# Changes to a nanobody against a nucleoside phosphorylase

The target is pyrimidine/purine nucleoside phosphorylase from unclassified Nitrosomonadales.

Target sequence: MSDRFDNVSVGKKANVFFDGKCVSHSVFFPDGTRKTVGVIMPGSQLTFNVGAPELMEITGGTCEVKIAGEPVFKIYAAGTSFKVAENSSFEIHAKDEVNYVCSFG

Starting nanobody, numbered sequentially: EVQLVESGGGLVEAGGSLRLSCVASGLTFSRYNMAWFRQVPGQEREFVSHINSRGTSTYYADSVKGRFTISRDNAKNAMYLQMNELKPDDTAVYYCAAYLGHDYRGYNESLYSFWGQGTQVTVSS

This is the structural model for those sequences.
Amino acid sequence: MSDRFDNVSVGKKANVFFDGKCVSHSVFFPDGTRKTVGVIMPGSQLTFNVGAPELMEITGGTCEVKIAGEPVFKIYAAGTSFKVAENSSFEIHAKDEVNYVCSFG
Amino acid sequence: EVQLVESGGGLVEAGGSLRLSCVASGLTFSRYNMAWFRQVPGQEREFVSHINSRGTSTYYADSVKGRFTISRDNAKNAMYLQMNELKPDDTAVYYCAAYLGHDYRGYNESLYSFWGQGTQVTVSS
């Protein structure tokens, strides 16, 4: 298990969301798929709306996440992940910076 | 194989209108956020407009706001750009583009996995 991706292309321009509270880069794999690698800044409380299903893997820090339709926030630390259904949303609270990898589809 | 095919470009006098279409195949269109970009030769590609996968949220570059309208018809696997009050500065090759993801505004071209071939729009004075 590597803490880095090998043999990928990286979009040089960052994806900047929520006035800089979330920043990511697109990473393109040889099979043509795309993931994002990003950080959510300390003190952030963000709501993401999704089209396609997503897998959010937390790679650093700890956050609280409430997925639409679920009754409560759950804690996700580094090494854990959560899935978000098509056309749904999630709210994520980061007290300290949170690092993640997001996969789509 | 994914294909995005633009059409509807052409020559129009300033003040005129055009409607661009982008028809997609080889993907589950209703899952994709879509956008229009444009490019003048020798310049960087410029964001024009974005529409989310459900068609419930749209964004426009300041230079086209109020004149251009983006829409989509998921039953037809198609996205459209209605361009009104065209100006010579709107002359460019227009590209449709698609990506999967949680989306905020869609203006960063690195988000996009698929691009069309482009359609030329020329606005004469």
């Amino acid at each position: 298990m590597s803490d880095r991706f090998d043999n990928v292309s990286v979009g040089k321009k960052a994806n900047v969301f929520f006035d800089g509270k979330c920043v990511s880069h697109s990473v393109f794999f040889p099979d043509g798929t795309r993931k994002t690698v990003g950080v959510i800044m300390p003190g952030s409380q963000l709501t993401f709306n999704v089209g396609a299903p997503e897998l959010m893997e937390i790679t650093g820090g700890t956050c609280e996440v409430k997925i639409a339709g679920e009754p409560v926030f759950k804690i996700y630390a580094a090494g854990t992940s959560f899935k978000v259904a098509e056309n749904s949303s999630f709210e994520i609270h980061a007290k300290d910076e949170v690092n993640y990898v997001c996969s789509f589809g | 194989e994914v294909q995005l095919v633009e059409s509807g470009g052409g020559l129009v006098e300033a003040g005129g209108s055009l409607r661009l279409s982008c028809v997609a195949s080889g993907l589950t269109f209703s899952r994709y956020n879509m956008a229009w970009f444009r490019q003048v030769p020798g310049q960087e590609r410029e964001f024009v407009s974005h529409i989310n996968s459900r068609g419930t949220s749209t964004y426009y570059a300041d230079s086209v706001k109020g004149r251009f309208t983006i829409s989509r018809d998921n039953a037809k696997n198609a996205m459209y750009l209605q361009m009104n009050e065209l100006k010579p500065d709107d002359t460019a090759v227009y590209y449709c583009a698609a990506y999967l993801g949680h989306d905020y505004r869609g203006y960063n071209e690195s988000l996009y996995s698929f691009w069309g071939q482009g359609t030329q729009v020329t606005v004469s004075s």

All structures and binding outcomes here are computed from modeled complexes, and none is measured.

Mutant 1. Predicted binding, given Arg31 to Lys, Tyr99 to Phe and Asp103 to Glu, drops sharply. In the starting binder, Arg31 of CDR1 lies against target Ala52 and Pro53 and forms a salt bridge with Glu86, while the other two only graze the target. Lysine keeps the charge but has less reach. The mutant has no reliable placement, so its contacts are unknown.

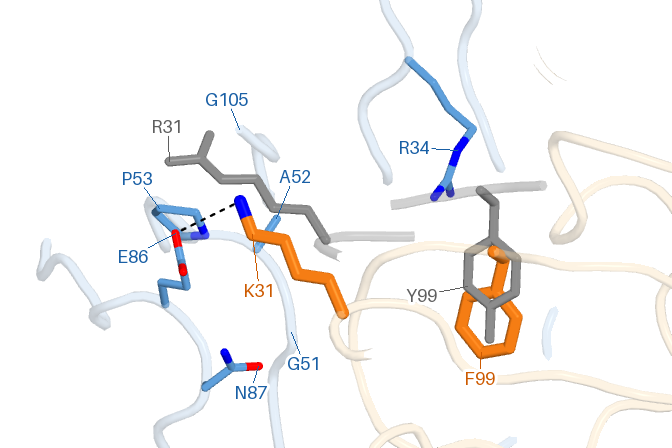
Arg31 to Lys and Tyr99 to Phe near target Arg34, Ala52 and Glu86, with old side chains gray, new ones orange and target residues blue. These views use one predicted model apiece and draw its polar contacts as dashes; the description keeps to bonds found in a majority of the models.

Mutant 2. Modeled affinity following Arg31 to Lys, Arg54 to Tyr and Asn108 to Thr decreases relative to the running best, still the starting binder. The original Arg54 rests on target Asn87, and Asn108 of CDR3 hydrogen-bonds to target Asn15 and the backbone of Lys13 and Ala14. Threonine may be too short for that network, but the new pose is uncertain.

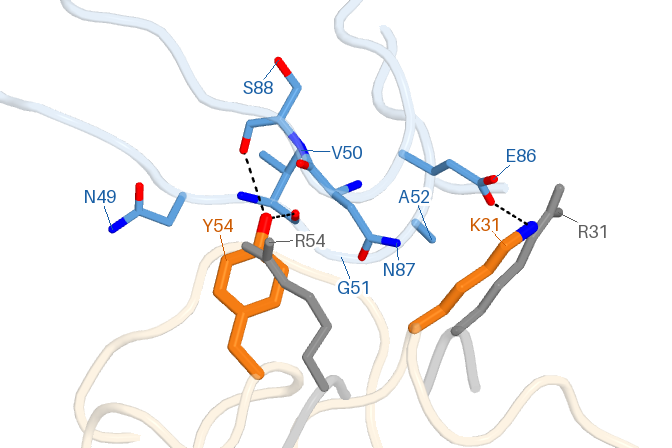
Arg31 to Lys and Arg54 to Tyr near target Ala52, Glu86 and Asn87.

Mutant 3. Combining Ser53 to Pro, Arg54 to His and Asn108 to Leu is predicted to impair binding severely. No dependable pose emerges. Leucine cannot make the side-chain hydrogen bonds of Asn108, and proline may distort CDR2 beside target Asn87; either could contribute.

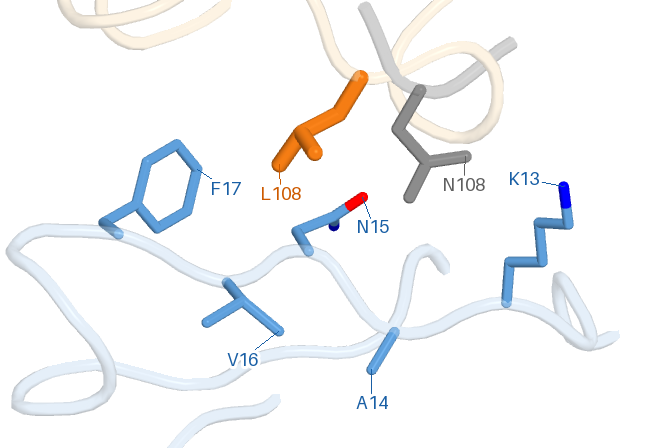
Asn108 to Leu near target Lys13, Ala14 and Asn15.

Mutant 4. Following Arg31 to Lys, His102 to Asn and Arg105 to Trp, the complex shows greatly impaired predicted binding. Binder Arg105 has no stable contact to lose, but His102 nestles against target Phe48, Val50 and Cys102 and hydrogen-bonds to Glu54. Asparagine may fill that space poorly, though the model cannot place this mutant with confidence.

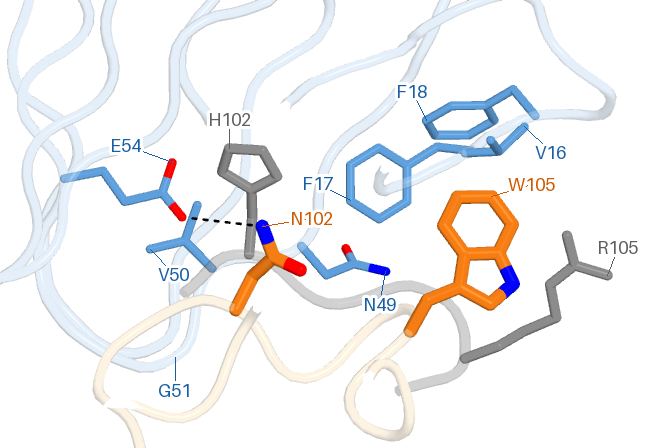
His102 to Asn and Arg105 to Trp near target Phe17, Val50 and Glu54.

Mutant 5. Predicted binding, given Ser53 to Asn, Ser110 to Asn and Leu111 to Asn, rises. Asn53 turns a glancing contact into a hydrogen bond with target Asn87. Asn110 stays against target Gly11 but loses the backbone bond to Ser26. Asn111 trades packing on target Asn15 for hydrogen bonds to Asn15 and Ser26. Amides plausibly suit these polar partners, though no single change can be credited. This becomes the running best.

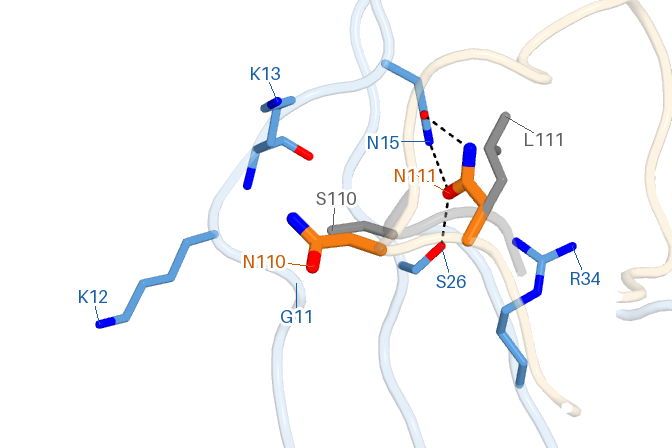
Ser110 to Asn and Leu111 to Asn near target Gly11, Asn15 and Ser26.

Mutant 6. Computed affinity following Asp103 to His, Asn110 to Lys and Ser113 to Arg decreases steeply, with no trustworthy pose. In the running best, Asp103 bonds backbone to backbone with target Asn49, and Ser113 brushes target Phe28 and Arg34. The new positive charges may be repelled by target Lys12, Lys13 and Arg34.

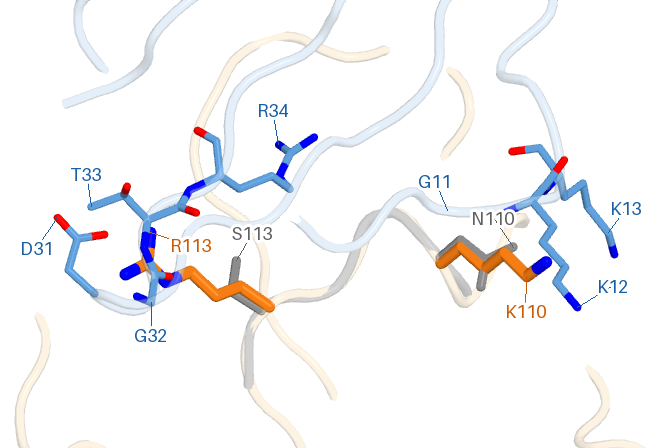
Ser113 to Arg and Asn110 to Lys, laid onto the earlier pose, near target Lys12, Lys13 and Arg34.

Mutant 7. Leu100 to Phe is expected to impair binding. Both residues pack against target Ala52 and Phe104 and make a backbone hydrogen bond to Arg34. Elsewhere, binder Arg54 gains bonds to the backbone of target Asn87 and Ser88, while Asp103 loses its bond to Asn49. The contacts give no clear cause, although a rigid ring may fit less well than an aliphatic chain.

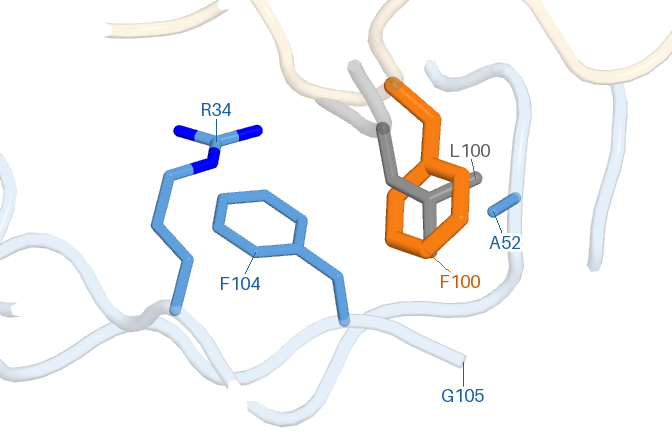
Leu100 to Phe near target Arg34, Ala52 and Phe104.

Mutant 8. Following Gly101 to Asp, Arg105 to Ser and Asn108 to Asp, the complex shows much weaker predicted binding and no settled pose. Binder Gly101 sits close to target Arg34, Gly51, Glu54 and Phe104, so a side chain may crowd them. Asp108 also lacks the amide group that lets asparagine donate hydrogen bonds.

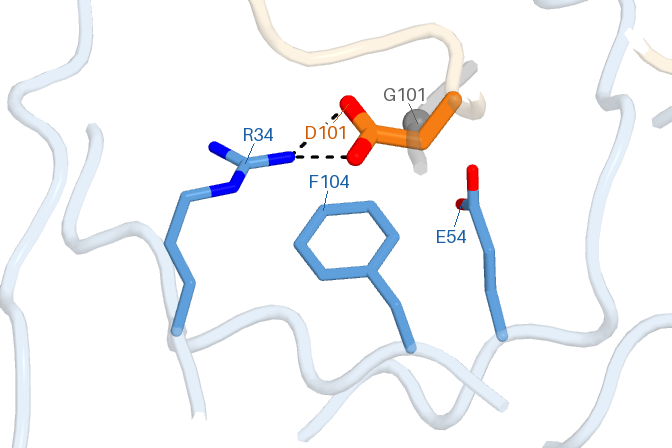
Gly101 to Asp near target Arg34, Glu54 and Phe104.

Mutant 9. Modeled binding, given Asn53 to Tyr, Leu100 to Tyr and Tyr112 to Leu, drops heavily. Tyr112 only skims target Phe28, but the other changes remove the amide bonded to target Asn87 and put a ring at position 100. Bulk is a possible cause, unconfirmed without a reliable pose.

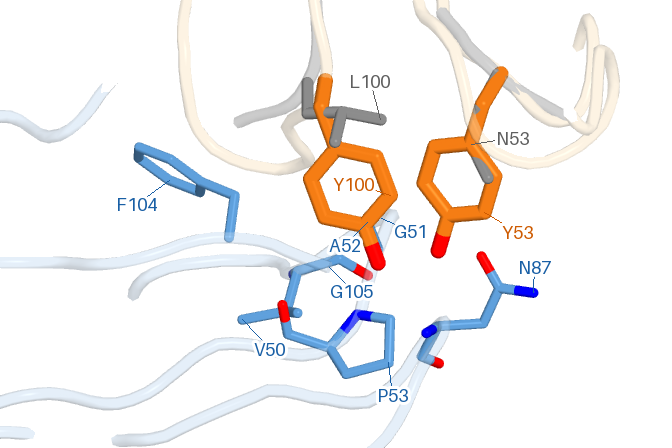
Leu100 to Tyr and Asn53 to Tyr, laid onto the earlier pose, near target Ala52, Asn87 and Phe104.

Mutant 10. Predicted affinity following Asn110 to Ile is roughly maintained. The side chain moves from target Gly11 to Phe28, a natural partner for a hydrophobic group. Binder His102 and Asn111 gain packing on target Phe104 and Arg34 respectively, while Asp103 loses its bond to Asn49. These shifts seem to balance, and the running best keeps Asn110.

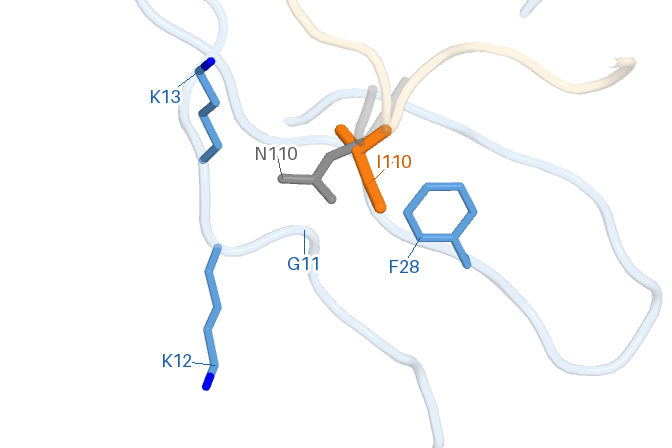
Asn110 to Ile near target Gly11 and Phe28.

Mutant 11. Combining Leu100 to Trp, His102 to Phe and Asn111 to Leu is expected to impair binding severely. The pose is unresolved. Phenylalanine keeps a ring at binder position 102 but cannot make histidine's side-chain bond to target Glu54, and tryptophan may be too large beside target Ala52 and Phe104.

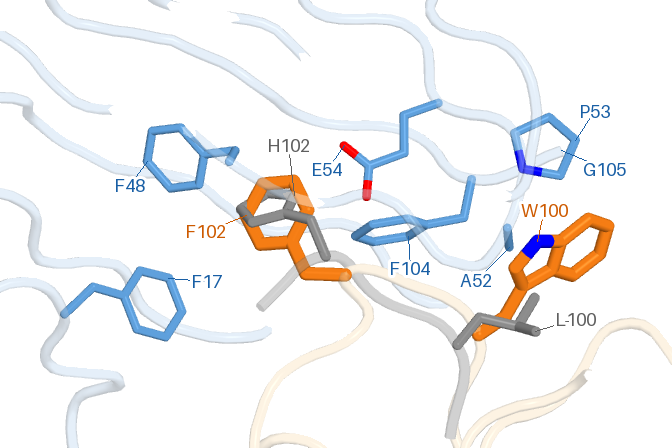
His102 to Phe and Leu100 to Trp near target Phe48, Glu54 and Phe104.

Mutant 12. Following Asn110 to Glu, the complex shows impaired predicted binding. Glutamate keeps the contact with target Gly11 and adds hydrogen bonds to the backbone of Lys12 and Lys13. Binder Asp103 loses its bond to target Asn49, but it does so harmlessly in mutant 10. Perhaps the new bonds fail to repay the cost of stripping water from a charge.

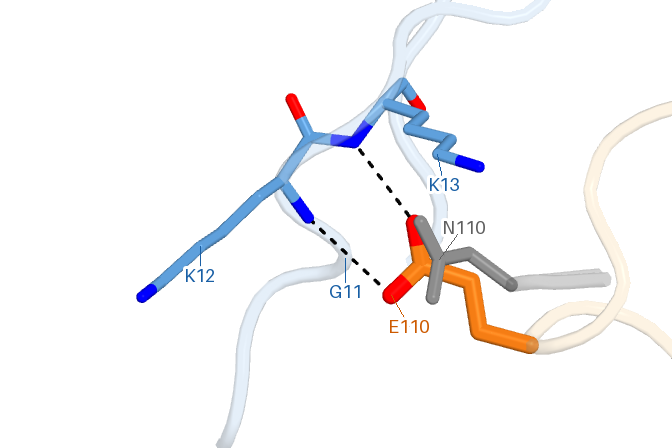
Asn110 to Glu near target Gly11, Lys12 and Lys13.

Mutant 13. Computed binding, given Tyr99 to Ile, Asn108 to Asp and Asn110 to Lys, drops a long way. Tyr99 has only slight contact with target Arg34. The other changes put charges in place of neutral amides along the target loop from Gly11 to Ala14, which may disrupt the fit, though no credible pose shows how.

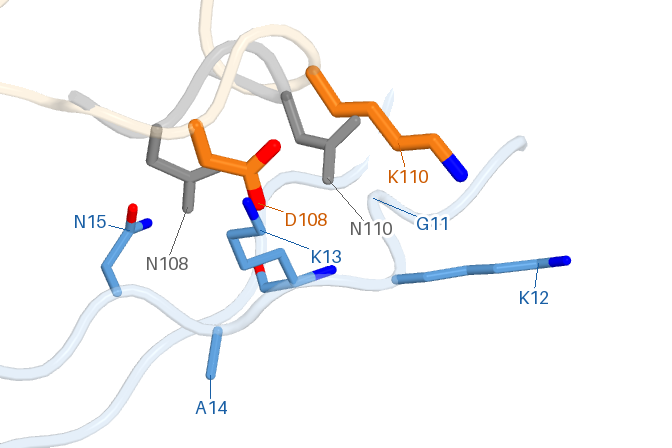
Asn108 to Asp and Asn110 to Lys, laid onto the earlier pose, near target Gly11, Lys13 and Asn15.

Mutant 14. Predicted affinity following Leu100 to Tyr, Gly101 to Ser and Tyr107 to Arg decreases sharply. Tyr107 is peripheral, just reaching target Val16. The other changes enlarge neighboring residues beside target Phe104. Crowding is plausible, but the placement is too uncertain to tell.

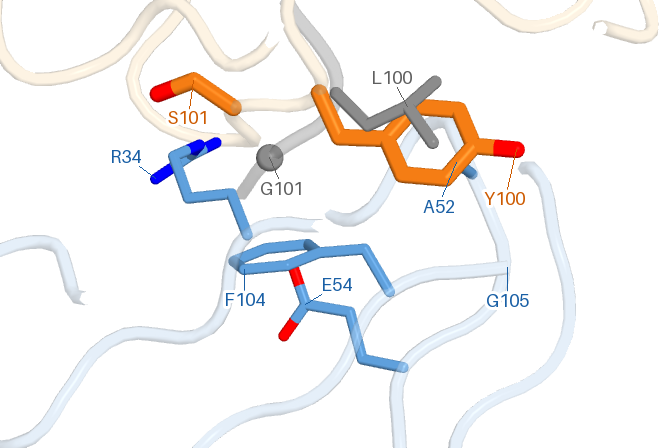
Leu100 to Tyr and Gly101 to Ser near target Ala52, Glu54 and Phe104.

Mutant 15. Combining Tyr107 to Glu, Asn111 to Leu and Phe114 to Leu is predicted to improve binding. Neither Glu107 nor Leu114 holds a lasting target contact. The restored Leu111 gives up hydrogen bonds to target Asn15 and Ser26, packs on Asn15 and keeps the backbone bond to Arg34. The contacts do not explain the gain, but they suggest that the side-chain bonds of Asn111 are dispensable. All three changes enter the running best.

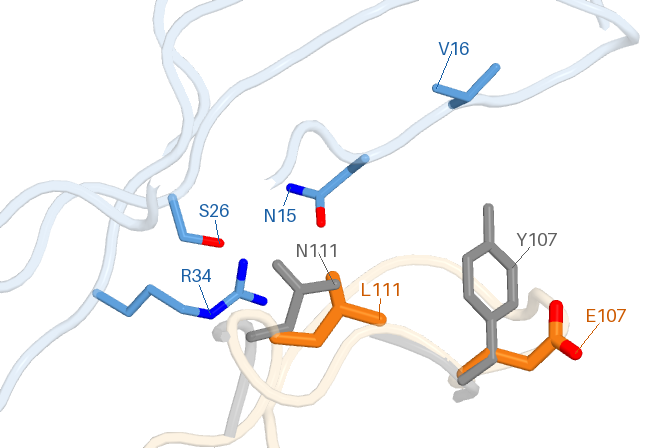
Asn111 to Leu and Tyr107 to Glu near target Asn15, Val16 and Ser26.

Mutant 16. Following Leu100 to Met, the complex shows improved predicted binding. Methionine retains leucine's contacts with target Arg34, Ala52 and Phe104 and also reaches the terminal Gly105, although binder Arg31 loses some packing on Glu86. A flexible, unbranched chain seems to follow this surface better than leucine or a ring. Met100 is carried forward.

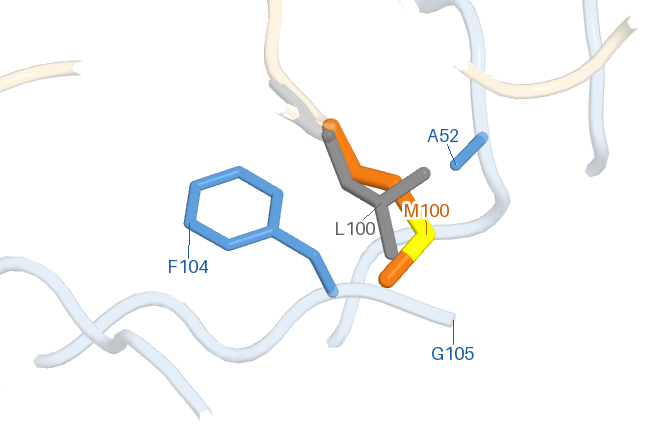
Leu100 to Met near target Ala52, Phe104 and Gly105.

Mutant 17. Modeled binding, given Ser113 to Phe, drops steeply. Serine lightly touches target Phe28, Gly32 and Arg34, whereas phenylalanine grazes only Arg34. Binder Arg31 loses contact with target Pro53, Met100 loses Gly105, and Asn110 loses a backbone bond to Ser26 present in the running best. Such scattered losses suggest that the ring pushes the binder out of position.

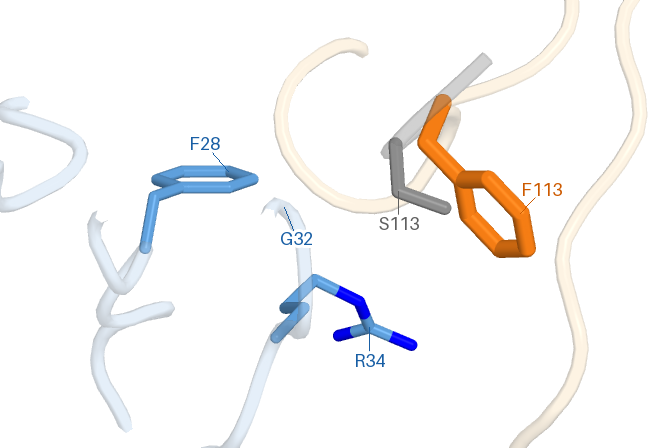
Ser113 to Phe near target Phe28, Gly32 and Arg34.

Mutant 18. Predicted affinity following Tyr99 to Glu, Asp103 to Val and Asn108 to Gln decreases greatly. Glu99 gains a salt bridge with target Arg34, and Val103 hardly meets Asn49. The longer Gln108 abandons target Lys13, Ala14 and Asn15 for Val16. Binder Asn110 shifts toward target Lys13 and Ala14, and both it and Leu111 lose their backbone bonds, to Ser26 and Arg34 respectively. This rearrangement of CDR3 apparently outweighs the salt bridge.

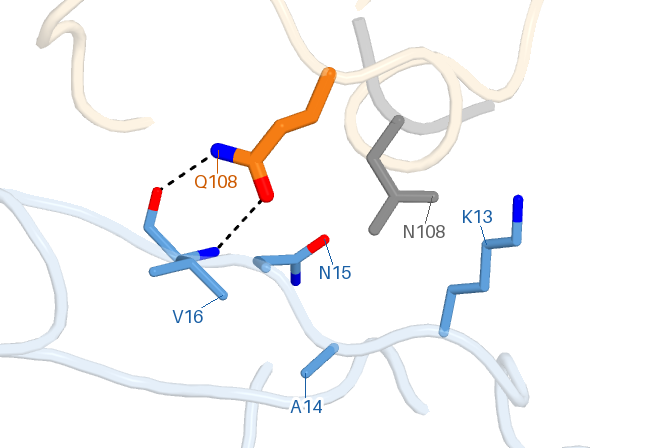
Asn108 to Gln near target Lys13, Asn15 and Val16.

Mutant 19. Tyr104 to Val is predicted to make little difference to binding. In the running best, tyrosine only brushes target Phe17 and Phe18. Valine packs against Phe17, and binder Asn110 gains a bond to the backbone of target Lys13. The ring appears unnecessary, but the change brings no clear gain and is not kept.

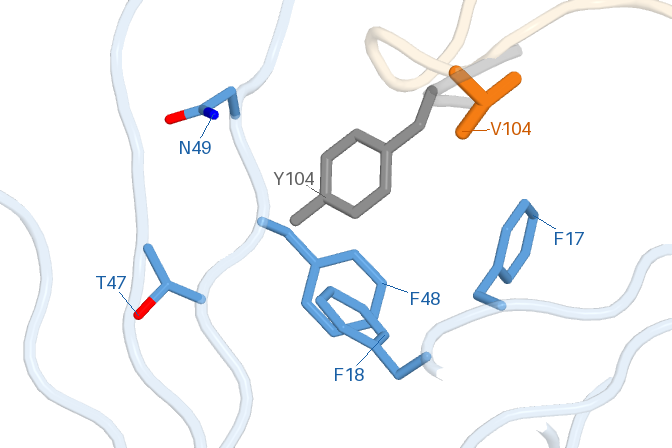
Tyr104 to Val near target Phe17 and Phe18.

The best design overall is mutant 16, which differs from the start by Asn53, Met100, Glu107, Asn110 and Leu114. It has a confidently modeled interface and is predicted to bind far better than the starting nanobody.

Final sequence: EVQLVESGGGLVEAGGSLRLSCVASGLTFSRYNMAWFRQVPGQEREFVSHINNRGTSTYYADSVKGRFTISRDNAKNAMYLQMNELKPDDTAVYYCAAYMGHDYRGENENLYSLWGQGTQVTVSS

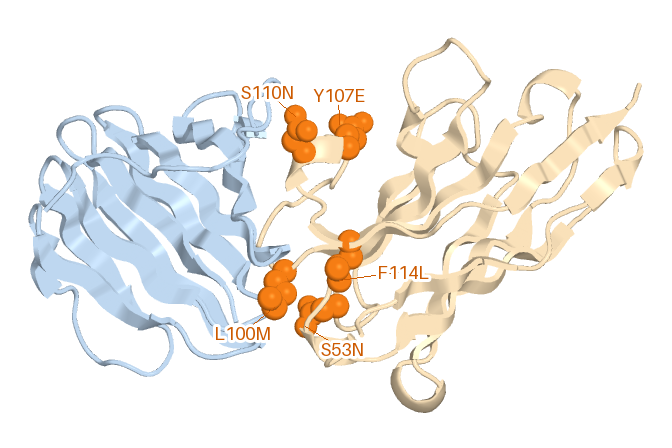
The final complex, with the target pale blue, the binder pale orange and side chains that differ from the start as orange spheres.

Against this target, the predictions favor an interface carried mainly by CDR3. Binder position 100 does best with a flexible hydrophobic chain, methionine, against target Ala52, Phe104 and Gly105. Position 110 accepts neutral asparagine or isoleucine, and position 111 accepts leucine or asparagine, with its backbone bonded to target Arg34.

The models also favor keeping binder Arg31 at target Glu86, Asn53 and Arg54 at Asn87, His102 at Phe48 and Glu54, Asn108 along Lys13 to Asn15, and glycine at 101. These positions change only in combination, so their individual importance is inferred.

The predictions argue against aromatic rings at binder position 100, bulk at 113 and charge at 110, especially glutamate. They also discourage accepting a new hydrogen bond or salt bridge at the expense of the existing fit of CDR3.